User: A tryptophan on one strand of the target, a lipocalin-like domain-containing protein from Prevotella, lies in the site where a 65-residue minibinder is modelled.

Target: MKHTKLLFLLIAALAFASCGSDEPRYADPEAHEKTVKLNEQYGPLMVGTWHYENISDTQRYFECLTFQADGTLTGMCKWQTRKPVTIDGEQRYTDWEDVELSGTFTGTWQLRYWSPEGNSGEKRNCLQLTATYDDADRDYMAYSCALTFAYADATTLRIQGYYVKDPDGWINYQRGEVEPSF

Starting binder: GKQEMIELLKELVEEAREKGVFFSFLFFVDFEEFENMSERVLRMRLRIYFQRLGKDIPEEYKGDN

The two are predicted to dock like this:
């Protein structure tokens, strides 16, 4: 009902827009159709709060992302590092310190079938994120990227975030709001 | 200079990929976008990638200038 009506409304809006002197045009009609289907299938499943944590001896990272139905993204991350040191012949670590990218951020999200690399890359399902830190003194973005999107379901959001030619770097976010373990 | 920072940043990103030390997708951008960044932003990105790799940040990149 809702997804079918949304798709129908989008098609009807396009047909209505063509009543003027110019017809609506899509540079890539197949990609547009795939974007519509991607949002029909996964748009509602994206809505909610997701978290991810990754901890090693020298780095610990927590991220929480909240996607709203209107395309709003809010989030936070806590990222800390420490270094191994030798004191009196014993291996120890420095205290944990925040990486300067820790903080809260706000922005937008979009599911889109396209090639973020333009003509040099293959089109694929992407989760596009744009977000700035809430701290006004930060003049850089928390996100400005298109992540390769595999799926979202009741428990898992699976995306590929590392974009350098040809490594497969998948991360699974888990649904739910939790506190960092650190 | 700026071009040297860009090439070093690319090398650090490739090292992180090869070693599998990425922890998150935070702050990802395409390599082509480095050309449009200021030296201050490039220095900050270098510090982040040295930290991702567990390396000491070289003195020349500890500041924004």
């Amino acid at each position: 009902m809702k997804h079918t009506k949304l798709l129908f409304l989008l098609i009807a809006a396009l047909a209505f827009a063509s009543c003027g002197s110019d017809e609506p045009r899509y540079a890539d009609p197949e990609a547009h159709e795939k974007t519509v289907k991607l949002n029909e299938q996964y748009g509602p499943l994206m809505v909610g709060t997701w978290h991810y944590e990754n901890i090693s001896d020298t780095q610990r990272y927590f991220e929480c992302l909240t996607f709203q139905a209107d395309g709003t993204l809010t989030g936070m991350c806590k990222w800390q590092t420490r270094k191994p040191v030798t004191i009196d012949g014993e291996q120890r670590y420095t205290d944990w310190e925040d990486v300067e990218l820790s903080g809260t951020f706000t922005g937008t999200w979009q599911l889109r079938y396209w090639s973020p690399e333009g003509n040099s890359g293959e089109k694929r399902n992407c989760l596009q994120l744009t977000a700035t830190y809430d701290d006004a003194d930060r003049d850089y973005m928390a996100y400005s990227c298109a992540l390769t999107f595999a799926y979202a379901d009741a428990t898992t959001l699976r995306i590929q975030g590392y974009y350098v030619k040809d490594p497969d770097g998948w991360i699974n976010y888990q649904r739910g709001e939790v506190e960092p373990s650190f | 200079g700026k071009q040297e920072m860009i090439e070093l940043l690319k090398e650090l990103v490739e090292e992180a990929r090869e070693k599998g030390v990425f922890f998150s997708f935070l702050f990802f951008v395409d390599f082509e976008e480095f050309e449009n960044m200021s030296e201050r932003v490039l220095r900050m990105r270098l510090r982040i990638y040295f930290q991702r790799l567990g390396k000491d940040i070289p003195e020349e990149y500890k500041g924004d200038n």

How do they meet?

Model: Binder I48 and R52, on the third helix, rest against that tryptophan, W79, while a phenylalanine-rich binder loop spreads over the target's strands. Every structure and binding outcome here is computed, not measured. Each mutant is compared with the template, the best design so far.

User: Binder loop residue F23 touches target N54, S56, Q59 and Y61, and its backbone hydrogen-bonds to Y52. Which is predicted to bind more tightly, F23I or the template?

Model: Neither; they look equivalent, so the template stays. The binder shifts, bringing I23 against target W79 and letting binder S24 hydrogen-bond to target Y61. These gains may offset the lost contacts.

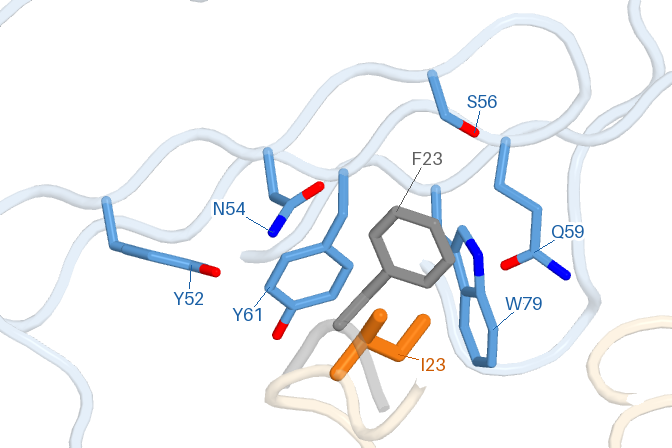
F23I near target Y52, Y61 and W79, with the old side chain gray, the new one orange and target residues blue. The close-ups each come from a single predicted structure, whose polar contacts are dashed; only those that persist from model to model count as bonds in the text.

User: Binder F25 lies against target L147, I159 and I171, R52 contacts target Q59 and W79, and D56 forms a salt bridge with target K83. Does F25D/R52E/D56K retain, exceed or fall short of the template's binding?

Model: It is predicted to fall short, with no reliable placement. A carboxylate in a hydrophobic patch and a lysine facing target K83 could both hurt, but their effects cannot be separated.

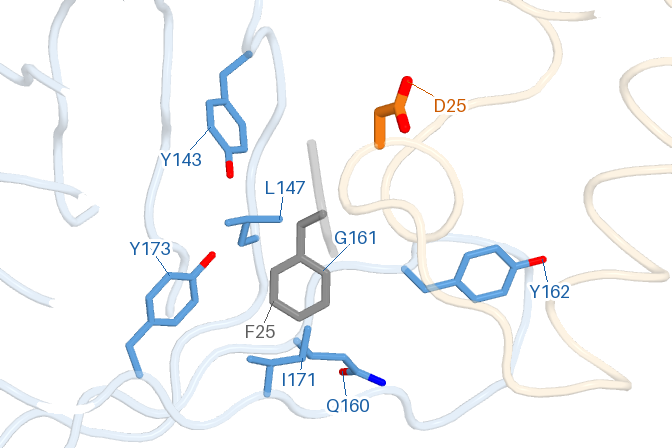
F25D laid onto the template's pose, near target L147, G161 and I171.

User: What follows from D56Y, which replaces only that loop partner of target K83?

Model: Decline, by prediction. The binder has no dependable position, possibly because tyrosine cannot supply the charge that pairs with the lysine.

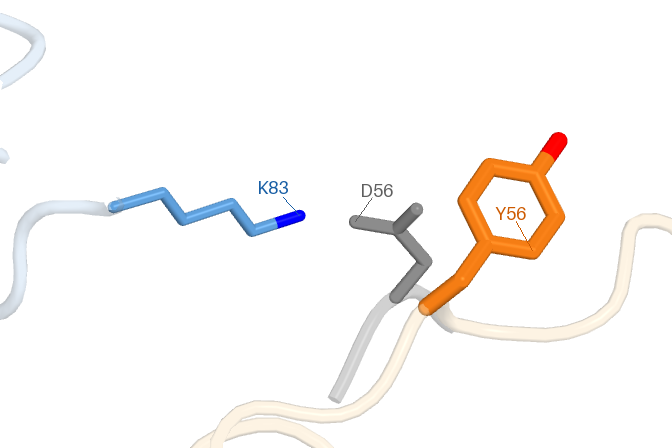
D56Y laid onto the template's pose, beside target K83.

User: Binder S24, in the phenylalanine-rich loop, sits against target Y61. Which binds more tightly, S24M or the template?

Model: The template is expected to. The mutant's placement is uncertain; methionine may be too long for the space that serine occupies.

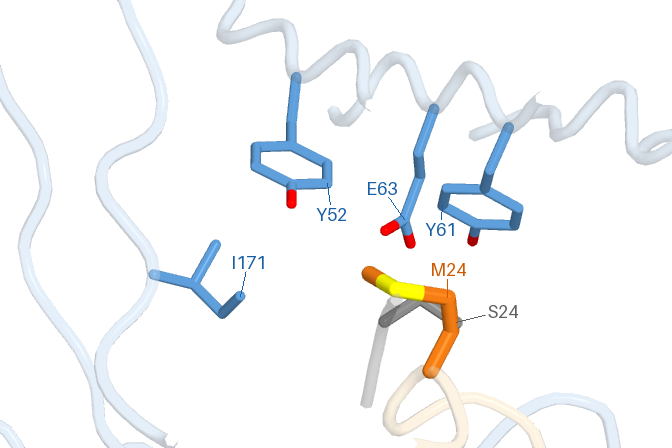
S24M among target Y52, Y61, E63 and I171.

User: Does D56W, again opposite target K83, retain, exceed or fall short of the template's binding?

Model: It falls short in the prediction, without a convincing fit. Both aromatic replacements remove the charge and add bulk, and either change could be responsible.

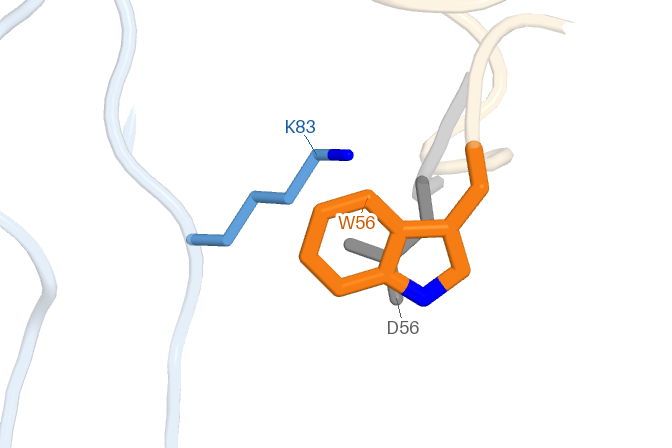
D56W beside target K83.

User: Binder R40, on the third helix, forms a salt bridge with target D139. What is the consequence of R40M?

Model: A predicted decline. No trustworthy arrangement emerges. Methionine keeps much of arginine's length, so the missing charge is a plausible cause.

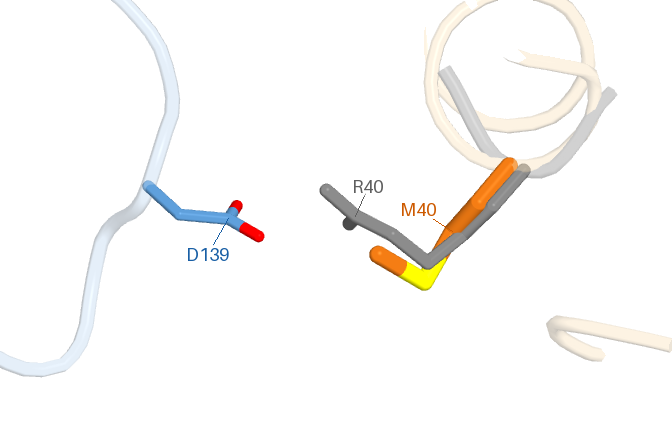
R40M laid onto the template's pose, beside target D139.

User: In the binder loop, F25 covers the patch around target L147, F27 touches target L101, Y140 and M141 and bonds backbone to backbone with A142, and D30 meets target Y163. Which binds more tightly, F25P/F27L/D30P or the template?

Model: The mutant, by a large predicted margin, and it becomes the template. The binder shifts: P25 meets target Y61, Y143 and I171, L27 reaches target W79, and P30 touches target Y162. Binder F28 gains target L147, and S24 hydrogen-bonds to target Y61, although the binder's R47 and D56 lose their salt bridges. Prolines restrict the backbone and may hold the loop in a fitting shape, but no single substitution can take the credit.

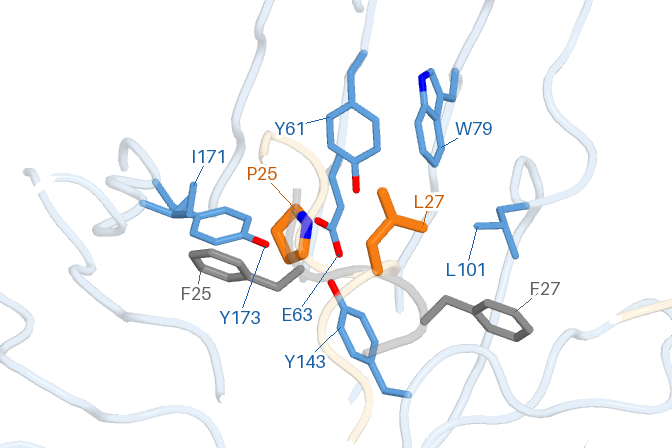
F25P and F27L near target Y61, W79, L101 and Y143.

User: Binder F28 now rests on target L147, G161 and I171. Does F28Q match, exceed or fall short of this template?

Model: Its computed binding falls short. Glutamine keeps target L147 and G161 and hydrogen-bonds to the backbone of Y162, but loses I171. The bond probably cannot repay the loss of a broad hydrophobic ring.

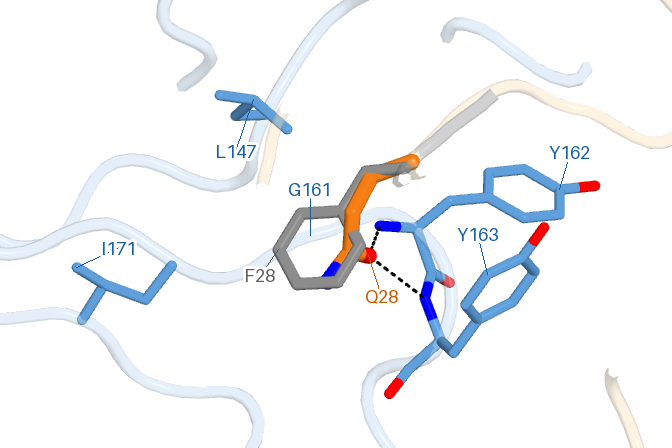
F28Q near target L147, G161, Y162 and I171.

User: And the effect of F28W on that same patch?

Model: None, as modelled, so the template stays. Tryptophan keeps the phenylalanine's partners and adds target Q160. The patch seems to accept a larger ring without rewarding it.

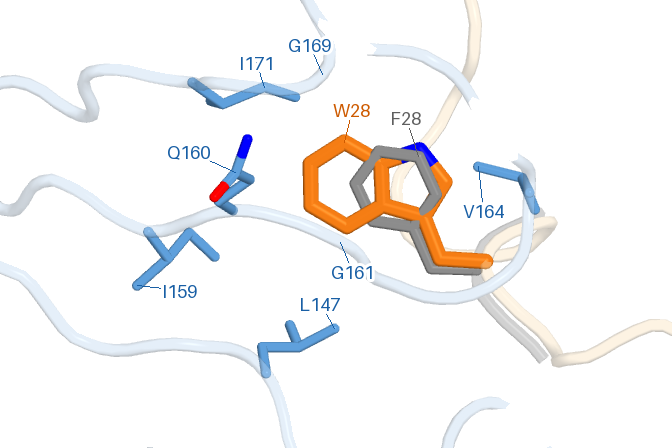
F28W near target L147, Q160, G161 and I171.

User: Binder P30 touches target Y162. Which binds more tightly, P30N or the template?

Model: The template, according to the prediction. Asparagine still touches Y162, so the contacts do not explain the drop. A more flexible loop is one possibility.

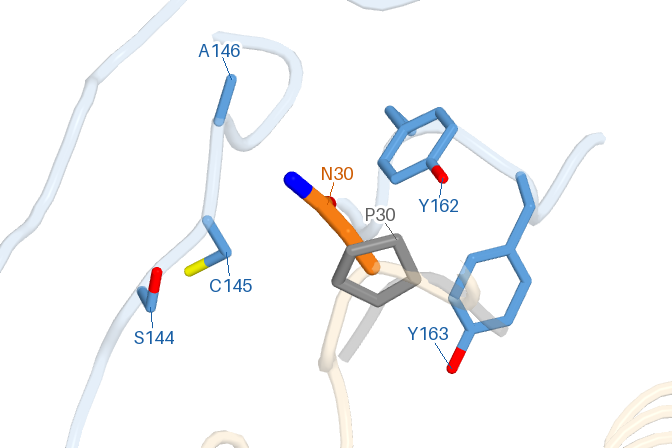
P30N near target S144, Y162 and Y163.

User: Binder F23 now only grazes target I171, L26 nestles among target C77, L101, A142 and Y143, and helical V41 meets target Y140. Does F23L/L26S/V41R retain, exceed or fall short of the template's binding?

Model: It is predicted to fall short, and it sits differently. L23 brushes target Y163, S26 bonds to the backbone of target M141, and R41 pairs with target D139 and bonds to the backbone of D137. Losing leucine's hydrophobic contacts may outweigh these polar gains, though that substitution is not isolated.

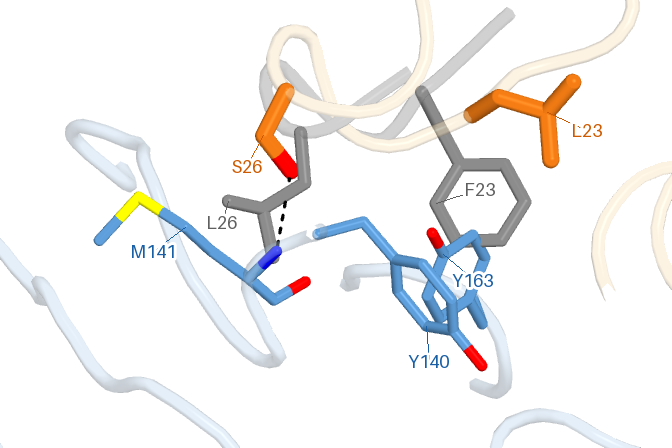
L26S and F23L near target Y140, M141 and Y163, with the old binder laid onto the new pose.

User: L26V/L27Y/F28Y changes consecutive loop residues that face target Y143, W79 and L147, respectively. What is the consequence?

Model: A steep predicted decline, with no credible docking. A shorter, branched valine and added hydroxyl groups may suit this largely hydrophobic surface poorly.

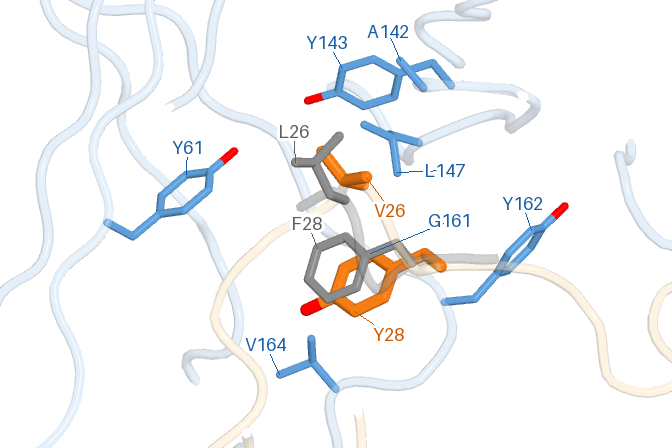
F28Y and L26V near target Y61, Y143, L147 and G161.

User: Binder F23 skims target I171, while L27 and P30 lean on target W79 and Y162. Which binds more tightly, F23I/L27F/P30N or the template?

Model: The template is predicted to. In a shifted arrangement, I23 reaches target W79, F27 moves to target L101, and N30 hydrogen-bonds with target P116 and Y163. Binder L26 loses target C77, L101 and A142, which may matter. P30N, unfavorable alone, may contribute too.

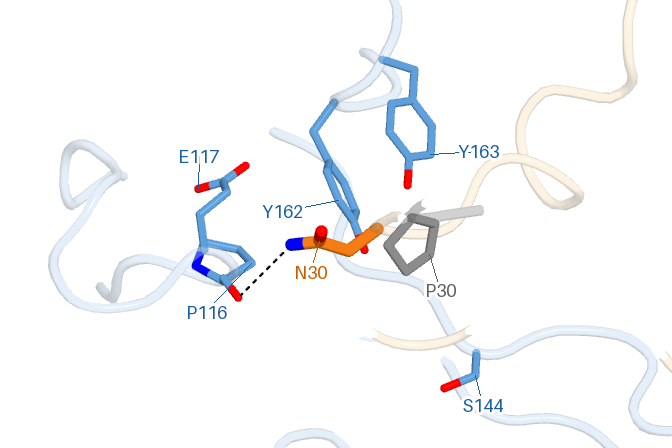
P30N near target P116, Y162 and Y163.

User: Binder L27 contacts target W79, R40 pairs with target E100 and D139, and helical Q51 just reaches target T81. Does L27I/R40H/Q51S retain, exceed or fall short of the template's binding?

Model: It falls far short in the prediction and cannot be placed with confidence. Histidine is shorter than arginine and mostly uncharged, so it may forfeit the salt bridges, but the other substitutions could also be costly.

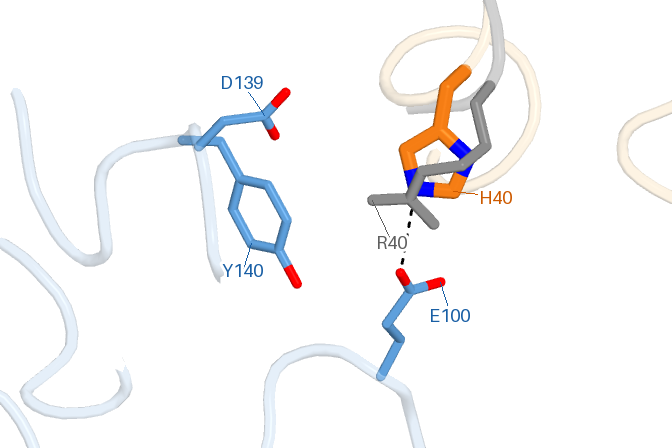
R40H near target E100, D139 and Y140.

User: Binder R52, on the third helix, now has only glancing contact with target Q59. What does R52V do?

Model: Improvement, and a large one as computed, making this the template. V52 settles against target W79. Binder F22 gains a backbone hydrogen bond to target Q59, and binder R47 and I48 engage target E100, which R40 releases. A compact hydrophobic side chain probably suits the tryptophan's ring better than a long, charged one.

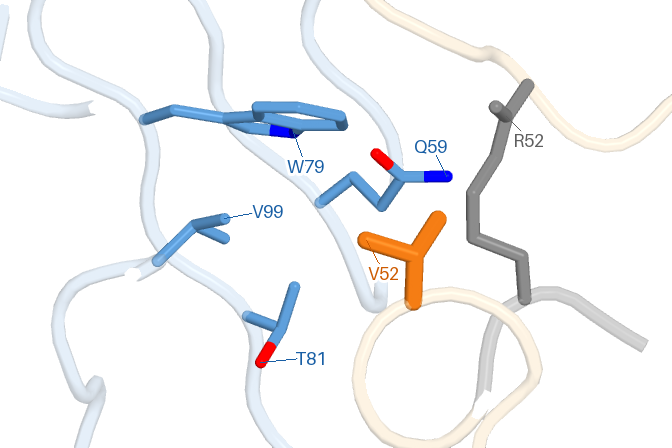
R52V near target Q59, W79, T81 and V99.

User: Binder loop residue V29 lightly brushes target S144, C145, Y162 and Y163. Which binds more tightly, V29T or the template?

Model: Neither; the predictions look equivalent, and valine stays. Threonine is similar in shape and still skims Y162 and Y163, so this loosely engaged position seems to tolerate a hydroxyl.

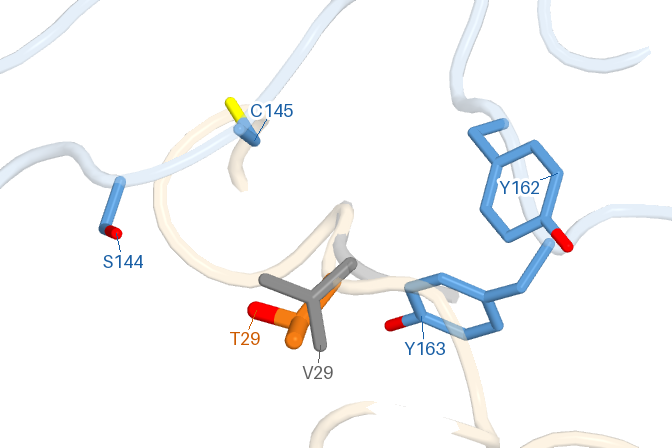
V29T near target S144, C145, Y162 and Y163.

User: Binder R17, on the first helix, lies against target K165. Does R17L retain, exceed or fall short of the template's binding?

Model: It is expected to retain it, and the template is unchanged. Leucine meets target Y163 instead, and binder F23 gains target W79, perhaps an even trade.

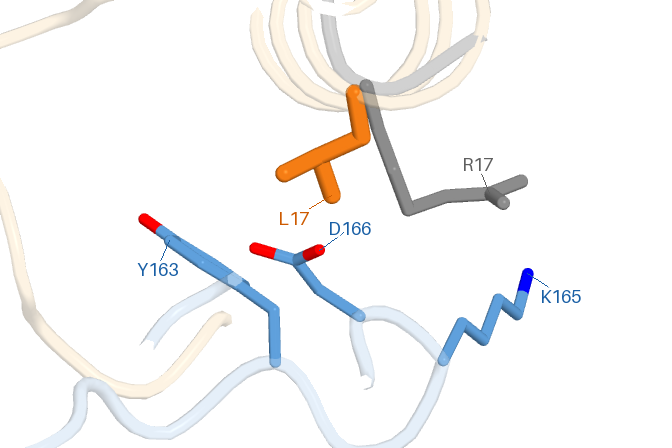
R17L near target Y163, K165 and D166.

User: In this template, binder F23 makes only faint contact with target W79. What is the consequence of F23I here?

Model: A predicted improvement, and it is kept. Isoleucine also only grazes W79, so local contacts do not explain the gain. Elsewhere, binder L26 trades target L101 for E63 and C77, V29 meets target C145, and R40 loses its salt bridge to target D139. The loop may simply sit better. The same substitution is neutral in the starting binder, so its value appears to depend on the surrounding sequence.

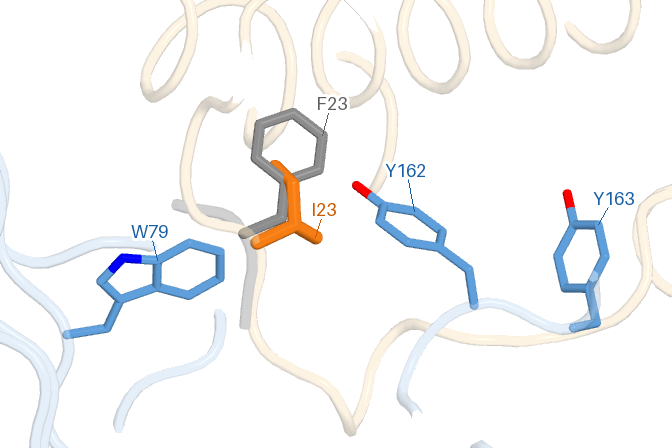
F23I near target W79, Y162 and Y163.

User: Which design is best overall?

Model: The one carrying F23I/F25P/F27L/D30P/R52V, which is confidently placed and predicted to bind far better than the start.

Its sequence: GKQEMIELLKELVEEAREKGVFISPLLFVPFEEFENMSERVLRMRLRIYFQVLGKDIPEEYKGDN

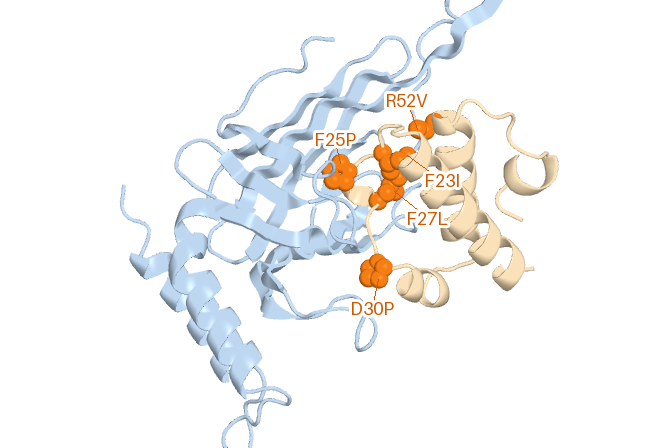
The whole final complex, with the target pale blue, the binder pale orange and side chains that differ from the start as orange spheres.

User: What does this target want from a binder?

Model: The predictions favor a hydrophobic, proline-containing loop across the target's strands. Binder F22, a small S24 and P25 gather around target Y61, while L26 fits among target C77, F105 and Y143. Position 28 suits phenylalanine or tryptophan against target L147 and G161. Proline is preferred to asparagine at 30, and isoleucine at 23 helps once the other retained substitutions are present.

Around target W79, they favor aliphatic side chains: binder L27, I48 and V52. Charge pairs flank this core, binder R47 with target E100 and binder D56 with target K83, although individual salt bridges come and go among the better designs.

They disfavor methionine at binder positions 24 and 40 and aromatics at 56, at least in the starting design, along with glutamine at 28 and combinations that shrink L26 while making the loop more polar.